Biochemist: The target is cytochrome c from Pseudomonadota: MQASLRISVVFCALAAAQIASAQDRSSIGAGAEVYQTHCAACHGERLVNTGSTFDLRRLRADERPRFDKATKEGKGQMPAWGGVLSAEEFDQLWAYVRSKADD

The starting minibinder is: QSERDRAFLLAFNRIRIAGSPNMGEETRRAMREAYPDASDEELRRQFERLMREDNPSNADEYIRLYRQ

Predicted starting complex, target first:
């Protein structure tokens, strides 16, 4: 009885991890499209920095609030995107940036 | 209503990124395209509202440039 229960719990945990990984890849793909559409002209194709703007790959995992403020409100010559992009698109963009991060 | 606001803000951002010396004229044209039934005075009020809501730190500068 206990051996069967332990095996079942492990299978559920493994399935949940596989679903989360597929959802992460979907968000990264959608984020890459948002990035290409709105960001790549200034920040570089596929986040490969050209040297004239902030290198987004340097953002750390705990810097989501910094990313949100700069993108939503604008910063310097970067215009505000809070009225253009949806909350979902900001999440997808962050997932893409994290997928290429230096850390 | 919010679709028109979003369409204008996207066009505005593209104008800003391009850095054209004619940004005021391009912005007024984008406002007219987004709100085709509005008078020029209504367009100005809508632009001022959008800048104060979306770009509060730069709103005064953008409003001055719009009027030129």
């Amino acid at each position: 009885m206990q051996a069967s229960l332990r095996i079942s719990v492990v299978f559920c945990a493994l399935a949940a991890a596989q679903i989360a990984s597929a959802q992460d890849r979907s968000s990264i793909g959608a984020g890459a499209e948002v990035y290409q559409t709105h960001c790549a002209a200034c920040h570089g194709e596929r986040l490969v920095n050209t040297g004239s703007t902030f290198d987004l790959r340097r953002l750390r995992a705990d810097e989501r609030p910094r990313f949100d403020k700069a993108t939503k409100e604008g910063k310097g010559q970067m215009p505000a995107w809070g009225g253009v992009l949806s909350a979902e698109e900001f999440d997808q963009l962050w997932a893409y940036v994290r997928s290429k991060a230096d850390d | 209503q919010s679709e028109r606001d979003r369409a204008f803000l996207l066009a505005f951002n593209r104008i800003r990124i391009a850095g054209s010396p004619n940004m005021g004229e391009e912005t007024r044209r984008a406002m007219r395209e987004a709100y085709p039934d509005a008078s020029d005075e209504e367009l100005r009020r809508q632009f001022e509202r959008l800048m104060r809501e979306d770009n509060p730190s730069n709103a005064d500068e953008y409003i001055r440039l719009y009027r030129q």

Structural biologist: All the structures and binding outcomes here are computational predictions, not measurements.

Biochemist: What happens with L10→I and N55→L in the binder?

Structural biologist: Computed binding goes down sharply. In the parent sequence, L10 on helix 1 rests against the target's V84, while N55, in a loop, grazes the target's E73 and A80. The mutant has no reliable placement on the target, so its new contacts are unknown. Either mutation could be responsible, and neither is kept.

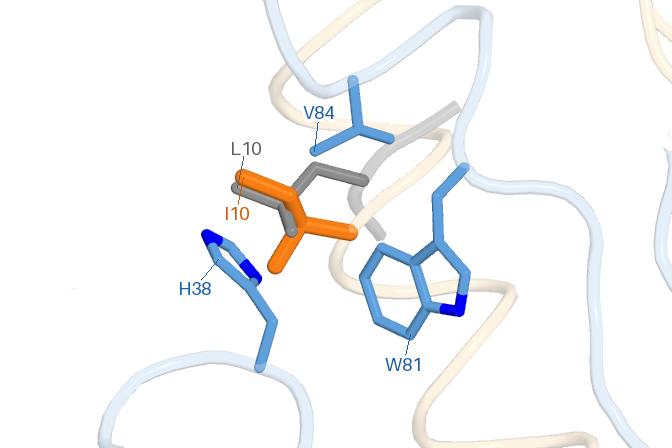
The binder's L10→I is shown with target H38, W81 and V84, with the old side chain in gray, the new one in orange and target residues in blue. The close-ups each come from a single predicted structure, whose polar contacts are dashed; some don't hold up in repeat predictions, and the text doesn't count them.

Biochemist: What about R6→K with L10→Y?

Structural biologist: The predicted effect is strongly negative. Both original residues sit on helix 1 and lie against target V84, and the mutant's binding position is uncertain. Lysine keeps the charge but lacks arginine's flat guanidinium group, and tyrosine is much bulkier than leucine. Either might spoil the fit around that valine, and the parent sequence stays.

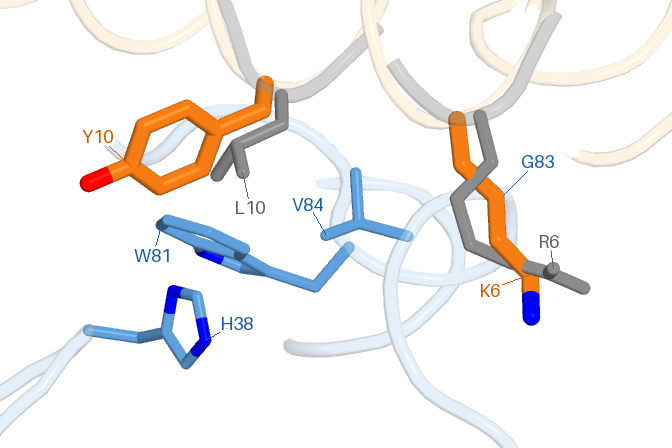
The binder's L10→Y and R6→K appear with target H38, W81, G83 and V84.

Biochemist: And L10→K alone?

Structural biologist: It is predicted to impair binding, so leucine stays. Leucine gives target V84 a nonpolar partner, whereas lysine brings a charge that is costly to shield from water. That explanation is an inference, since the lysine cannot be placed with confidence.

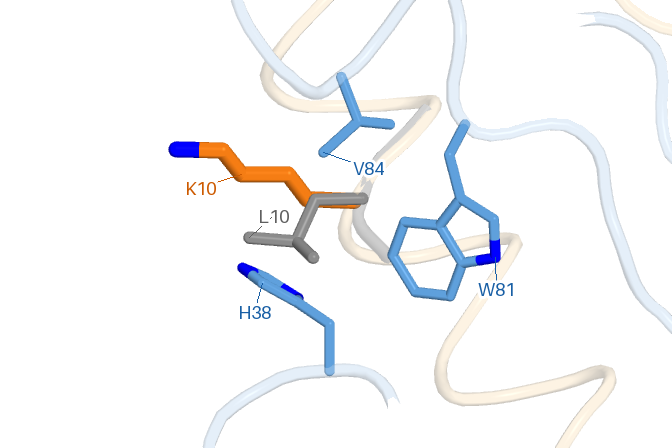
The binder's L10→K is drawn with target H38, W81 and V84.

Biochemist: How does the mutant with N13→D and D54→S fare?

Structural biologist: It is predicted to be highly deleterious and is dropped. N13, on helix 1, nestles against target P79 and W81 and hydrogen-bonds to the backbone of A80. D54, on helix 3, only brushes target A80 and G83. Aspartate lacks asparagine's hydrogen-bond donor, which could matter, but the mutant has no dependable pose and the serine may contribute too.

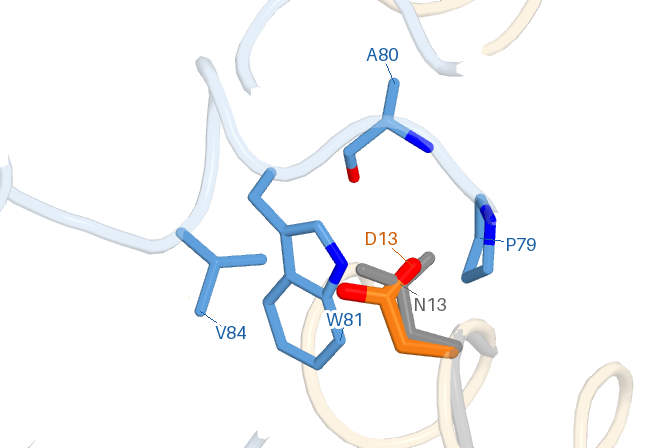
The N13→D mutation is laid onto the parent sequence's pose, with target P79, A80, W81 and V84.

Biochemist: What does N55→E do?

Structural biologist: Computed binding falls steeply, and asparagine stays. This loop residue makes only glancing contact with target E73 and A80, which hardly explains so large an effect. A glutamate might be repelled by E73, though there is no trustworthy bound structure to confirm it.

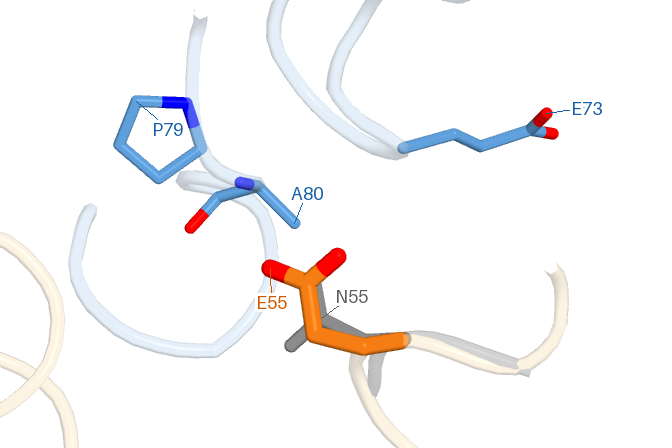
The N55→E mutant is overlaid on the parent sequence's pose, with target E73, P79 and A80.

Biochemist: Suppose L10→I is paired with N13→H.

Structural biologist: The pair is predicted to impair binding severely and is not kept. It alters both the leucine beside target V84 and the asparagine that meets target P79, A80 and W81, and no clear binding mode emerges. Isoleucine branches closer to the backbone and histidine adds a ring, so either could fit poorly.

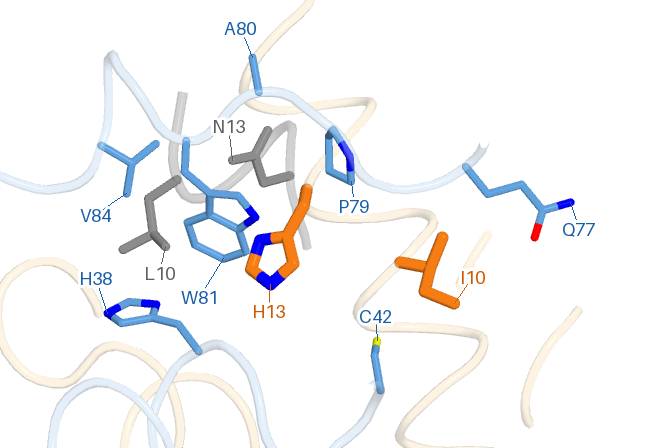
The binder's N13→H and L10→I are shown with target H38, C42, Q77, P79, A80, W81 and V84.

Biochemist: What is the effect of R6→N?

Structural biologist: Computed binding goes down a long way, so arginine remains. Its long side chain lies against target V84, and asparagine may be too short to do the same. Asparagine also tends to favor helices less. The mutant's own contacts are unresolved.

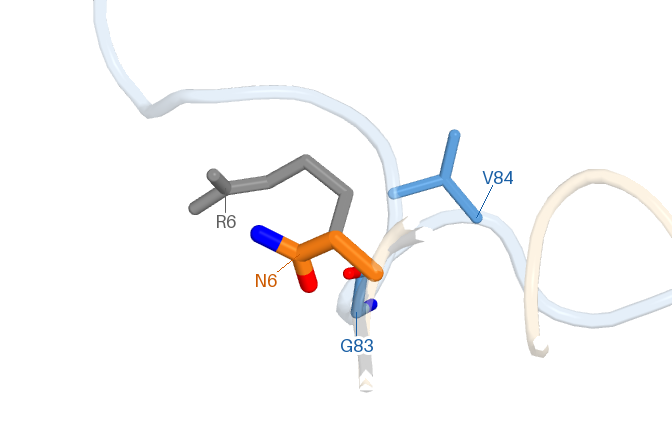
The R6→N mutant is superimposed on the parent sequence's pose, with target G83 and V84.

Biochemist: How about two tyrosines, L9→Y and L10→Y?

Structural biologist: The predicted effect is very negative, and both leucines stay. These helix 1 neighbors cover target G83 and V84, respectively. Large rings may crowd that snug fit, but the mutant cannot be positioned reliably, and the two effects cannot be separated.

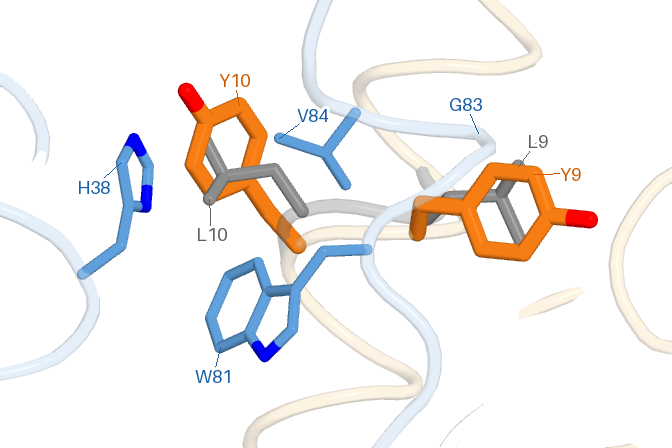
The binder's L9→Y and L10→Y appear with target H38, W81, G83 and V84.

Biochemist: And L9→V by itself?

Structural biologist: That is predicted to be strongly deleterious, so it is discarded. No convincing complex emerges, but valine may fail to reach target G83 as leucine does. Its branching near the backbone also suits a helix less well.

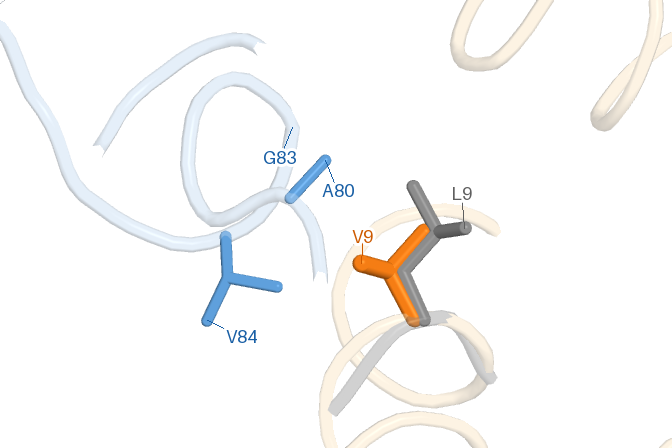
The L9→V mutant is laid onto the parent sequence's pose, with target A80, G83 and V84.

Biochemist: What comes of N13→Q?

Structural biologist: Computed binding drops heavily, and N13 is retained. Glutamine keeps the amide but adds a methylene. Its placement is uncertain, yet the result suggests that length matters for bonding to the backbone of target A80 while fitting against P79 and W81.

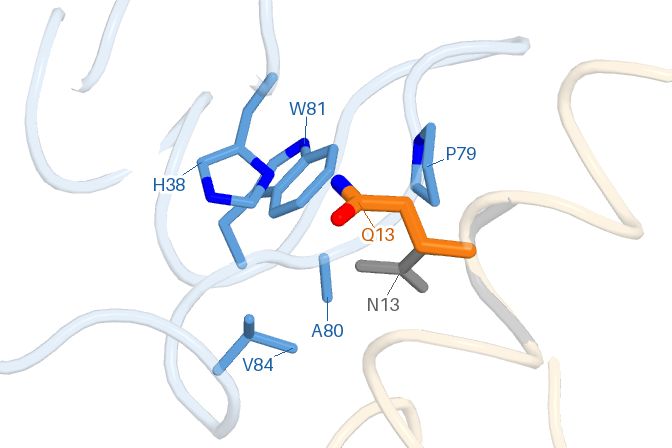
The N13→Q mutant is overlaid on the parent sequence's pose, with target H38, P79, A80, W81 and V84.

Biochemist: What about D54→Y?

Structural biologist: Computed binding goes up sharply, and this mutant becomes the parent sequence. Where the helix 3 aspartate only skims target A80 and G83, tyrosine settles against G83. Glycine has no side chain, so its exposed backbone plausibly offers a good surface for a flat ring. Removing a charge there may also help.

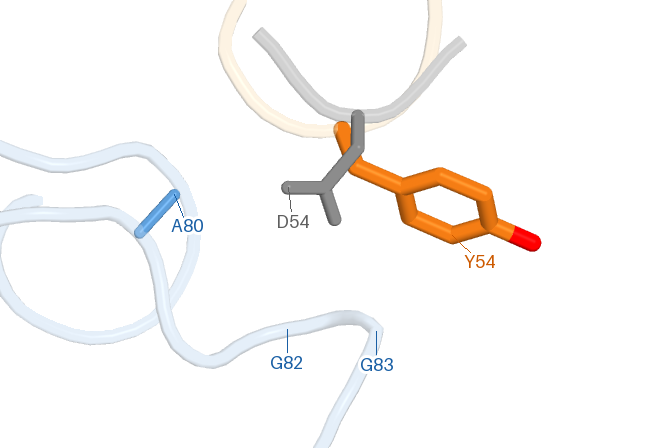
The binder's D54→Y is shown with target A80, G82 and G83.

Biochemist: How does Q1→P fare on that background?

Structural biologist: It is predicted to be beneficial and joins Y54 in the parent sequence. The glutamine at the binder's N terminus has no lasting contact with the target, whereas proline leans on target G83. Its compact, rigid ring may add nonpolar contact with little flexibility to lose.

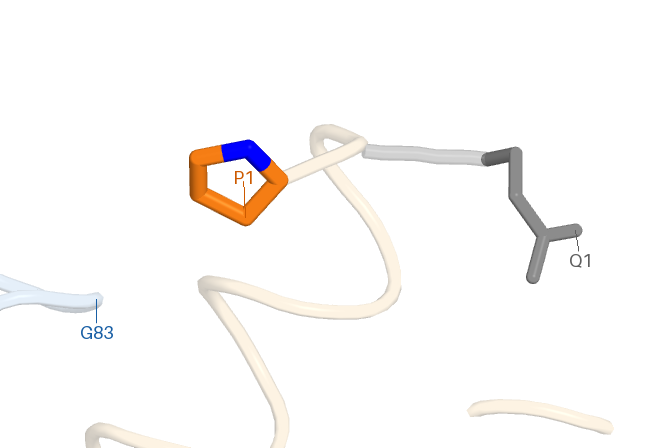
The binder's Q1→P is shown with target G83, with the old binder laid onto the new pose.

Biochemist: What does N58→R do?

Structural biologist: The predicted effect is negative, so the parent sequence is unchanged. At this loop position, both asparagine and arginine hydrogen-bond to the backbone of target G76. Elsewhere, binder I17 gains contact with target P79, but binder N55 loses the packing and backbone hydrogen bond it now has with target A80, and binder P56 parts from target E73. The loop seems to shift at a net cost.

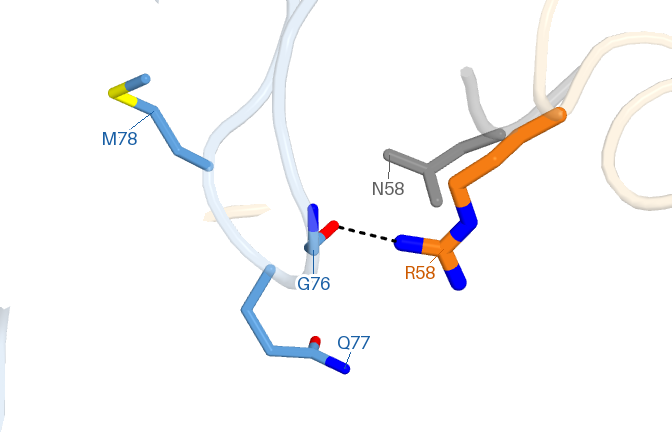
The binder's N58→R is drawn with target G76, Q77 and M78.

Biochemist: And R16→K together with N58→R?

Structural biologist: That is predicted to impair binding greatly, and it is set aside. R16 on helix 1 lightly touches target Q77, while lysine makes no persistent contact. Position 58 loses its bond to target G76 and finds no other partner. Binder I17 again gains target P79, and binder N55 and P56 lose the same contacts. Since this is worse than N58→R alone, arginine's reach or hydrogen bonding probably matters at 16, at least alongside R58.

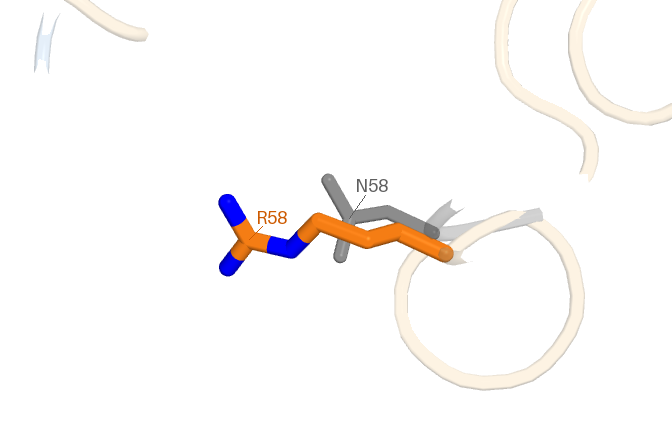
The binder's N58→R is shown with the old binder laid onto the new pose and no target residue close enough to draw.

Biochemist: What happens with T27→I?

Structural biologist: Computed binding goes down, and threonine stays. Neither residue at this helix 2 position has sustained contact with the target, so the contacts do not explain the result.

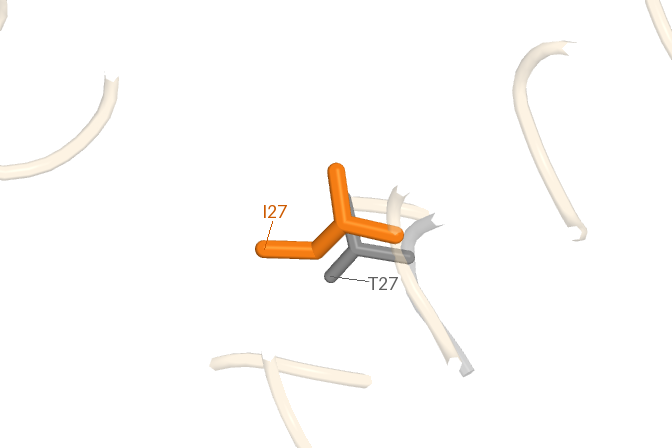
The binder's T27→I is shown with no target residue near enough to draw.

Biochemist: What about N58→R with Y62→D?

Structural biologist: This mutant is predicted to improve binding, and both mutations are carried forward. R58 gives up asparagine's backbone hydrogen bond to target G76 and only grazes G76 and Q77. On helix 4, Y62 brushes target P79, while D62 has no stable contact. The gains lie elsewhere: binder R16 now hydrogen-bonds to the backbone of target G76, and binder I17 meets target P79. Binder N55 again loses its hold on target A80, but binder P56 stays against target E73.

Because N58→R alone lowers computed binding, Y62→D makes the difference in this background, perhaps by giving helix 1 room or by balancing the added charge. Whether it would help alone is unknown.

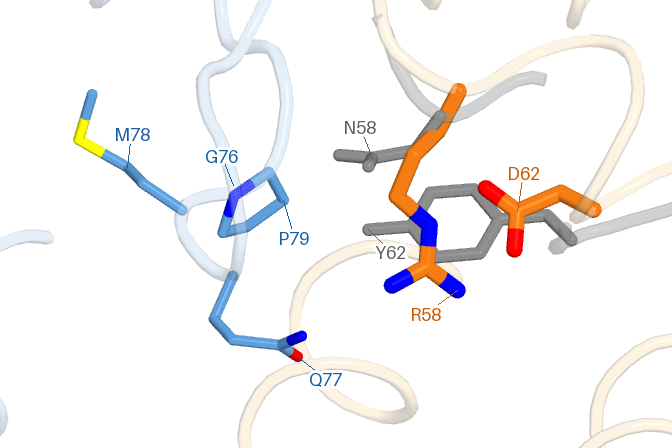
The binder's N58→R and Y62→D appear with target G76, Q77, M78 and P79.

Biochemist: Which design comes out best overall?

Structural biologist: The one carrying Q1→P, D54→Y, N58→R and Y62→D. Its computed binding is far above that of the starting design, and its interface is predicted with confidence.

Its sequence is: PSERDRAFLLAFNRIRIAGSPNMGEETRRAMREAYPDASDEELRRQFERLMREYNPSRADEDIRLYRQ

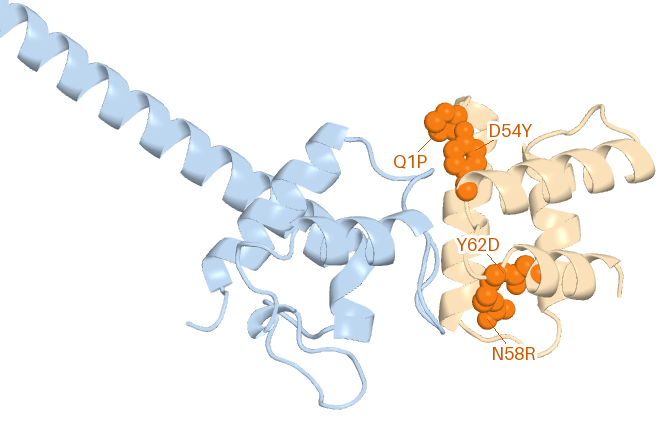
The whole final complex is shown with the target in pale blue, the binder in pale orange and the side chains that differ from the start as orange spheres.

Biochemist: So what does this target want from a binder?

Structural biologist: The predictions favor close packing and hydrogen bonds to backbone along the target's stretch from E73 to V84, which is mostly loop. The binder's helix 1 carries much of this. Long R6 and nonpolar L10 meet target V84, L9 covers target G83, and the short amide of N13 fits against target P79 and W81 while bonding to A80. Nonpolar I17 also meets target P79 and W81, and R16 lies against target P79 and reaches the backbone of G76.

Around that core, the predictions favor rings at binder positions 1 and 54, proline and tyrosine, against target G83. In the binder's loop, P56 rests on target E73, and small, polar S57 hydrogen-bonds to the backbone of target E73 and G74, although no mutant tests those two positions.

They disfavor lysine at binder position 10, shorter side chains such as asparagine at 6 or valine at 9, a longer amide at 13, glutamate at 55 and isoleucine at 27. Arginine at 58 is favored only in company with D62, with R16 left in place.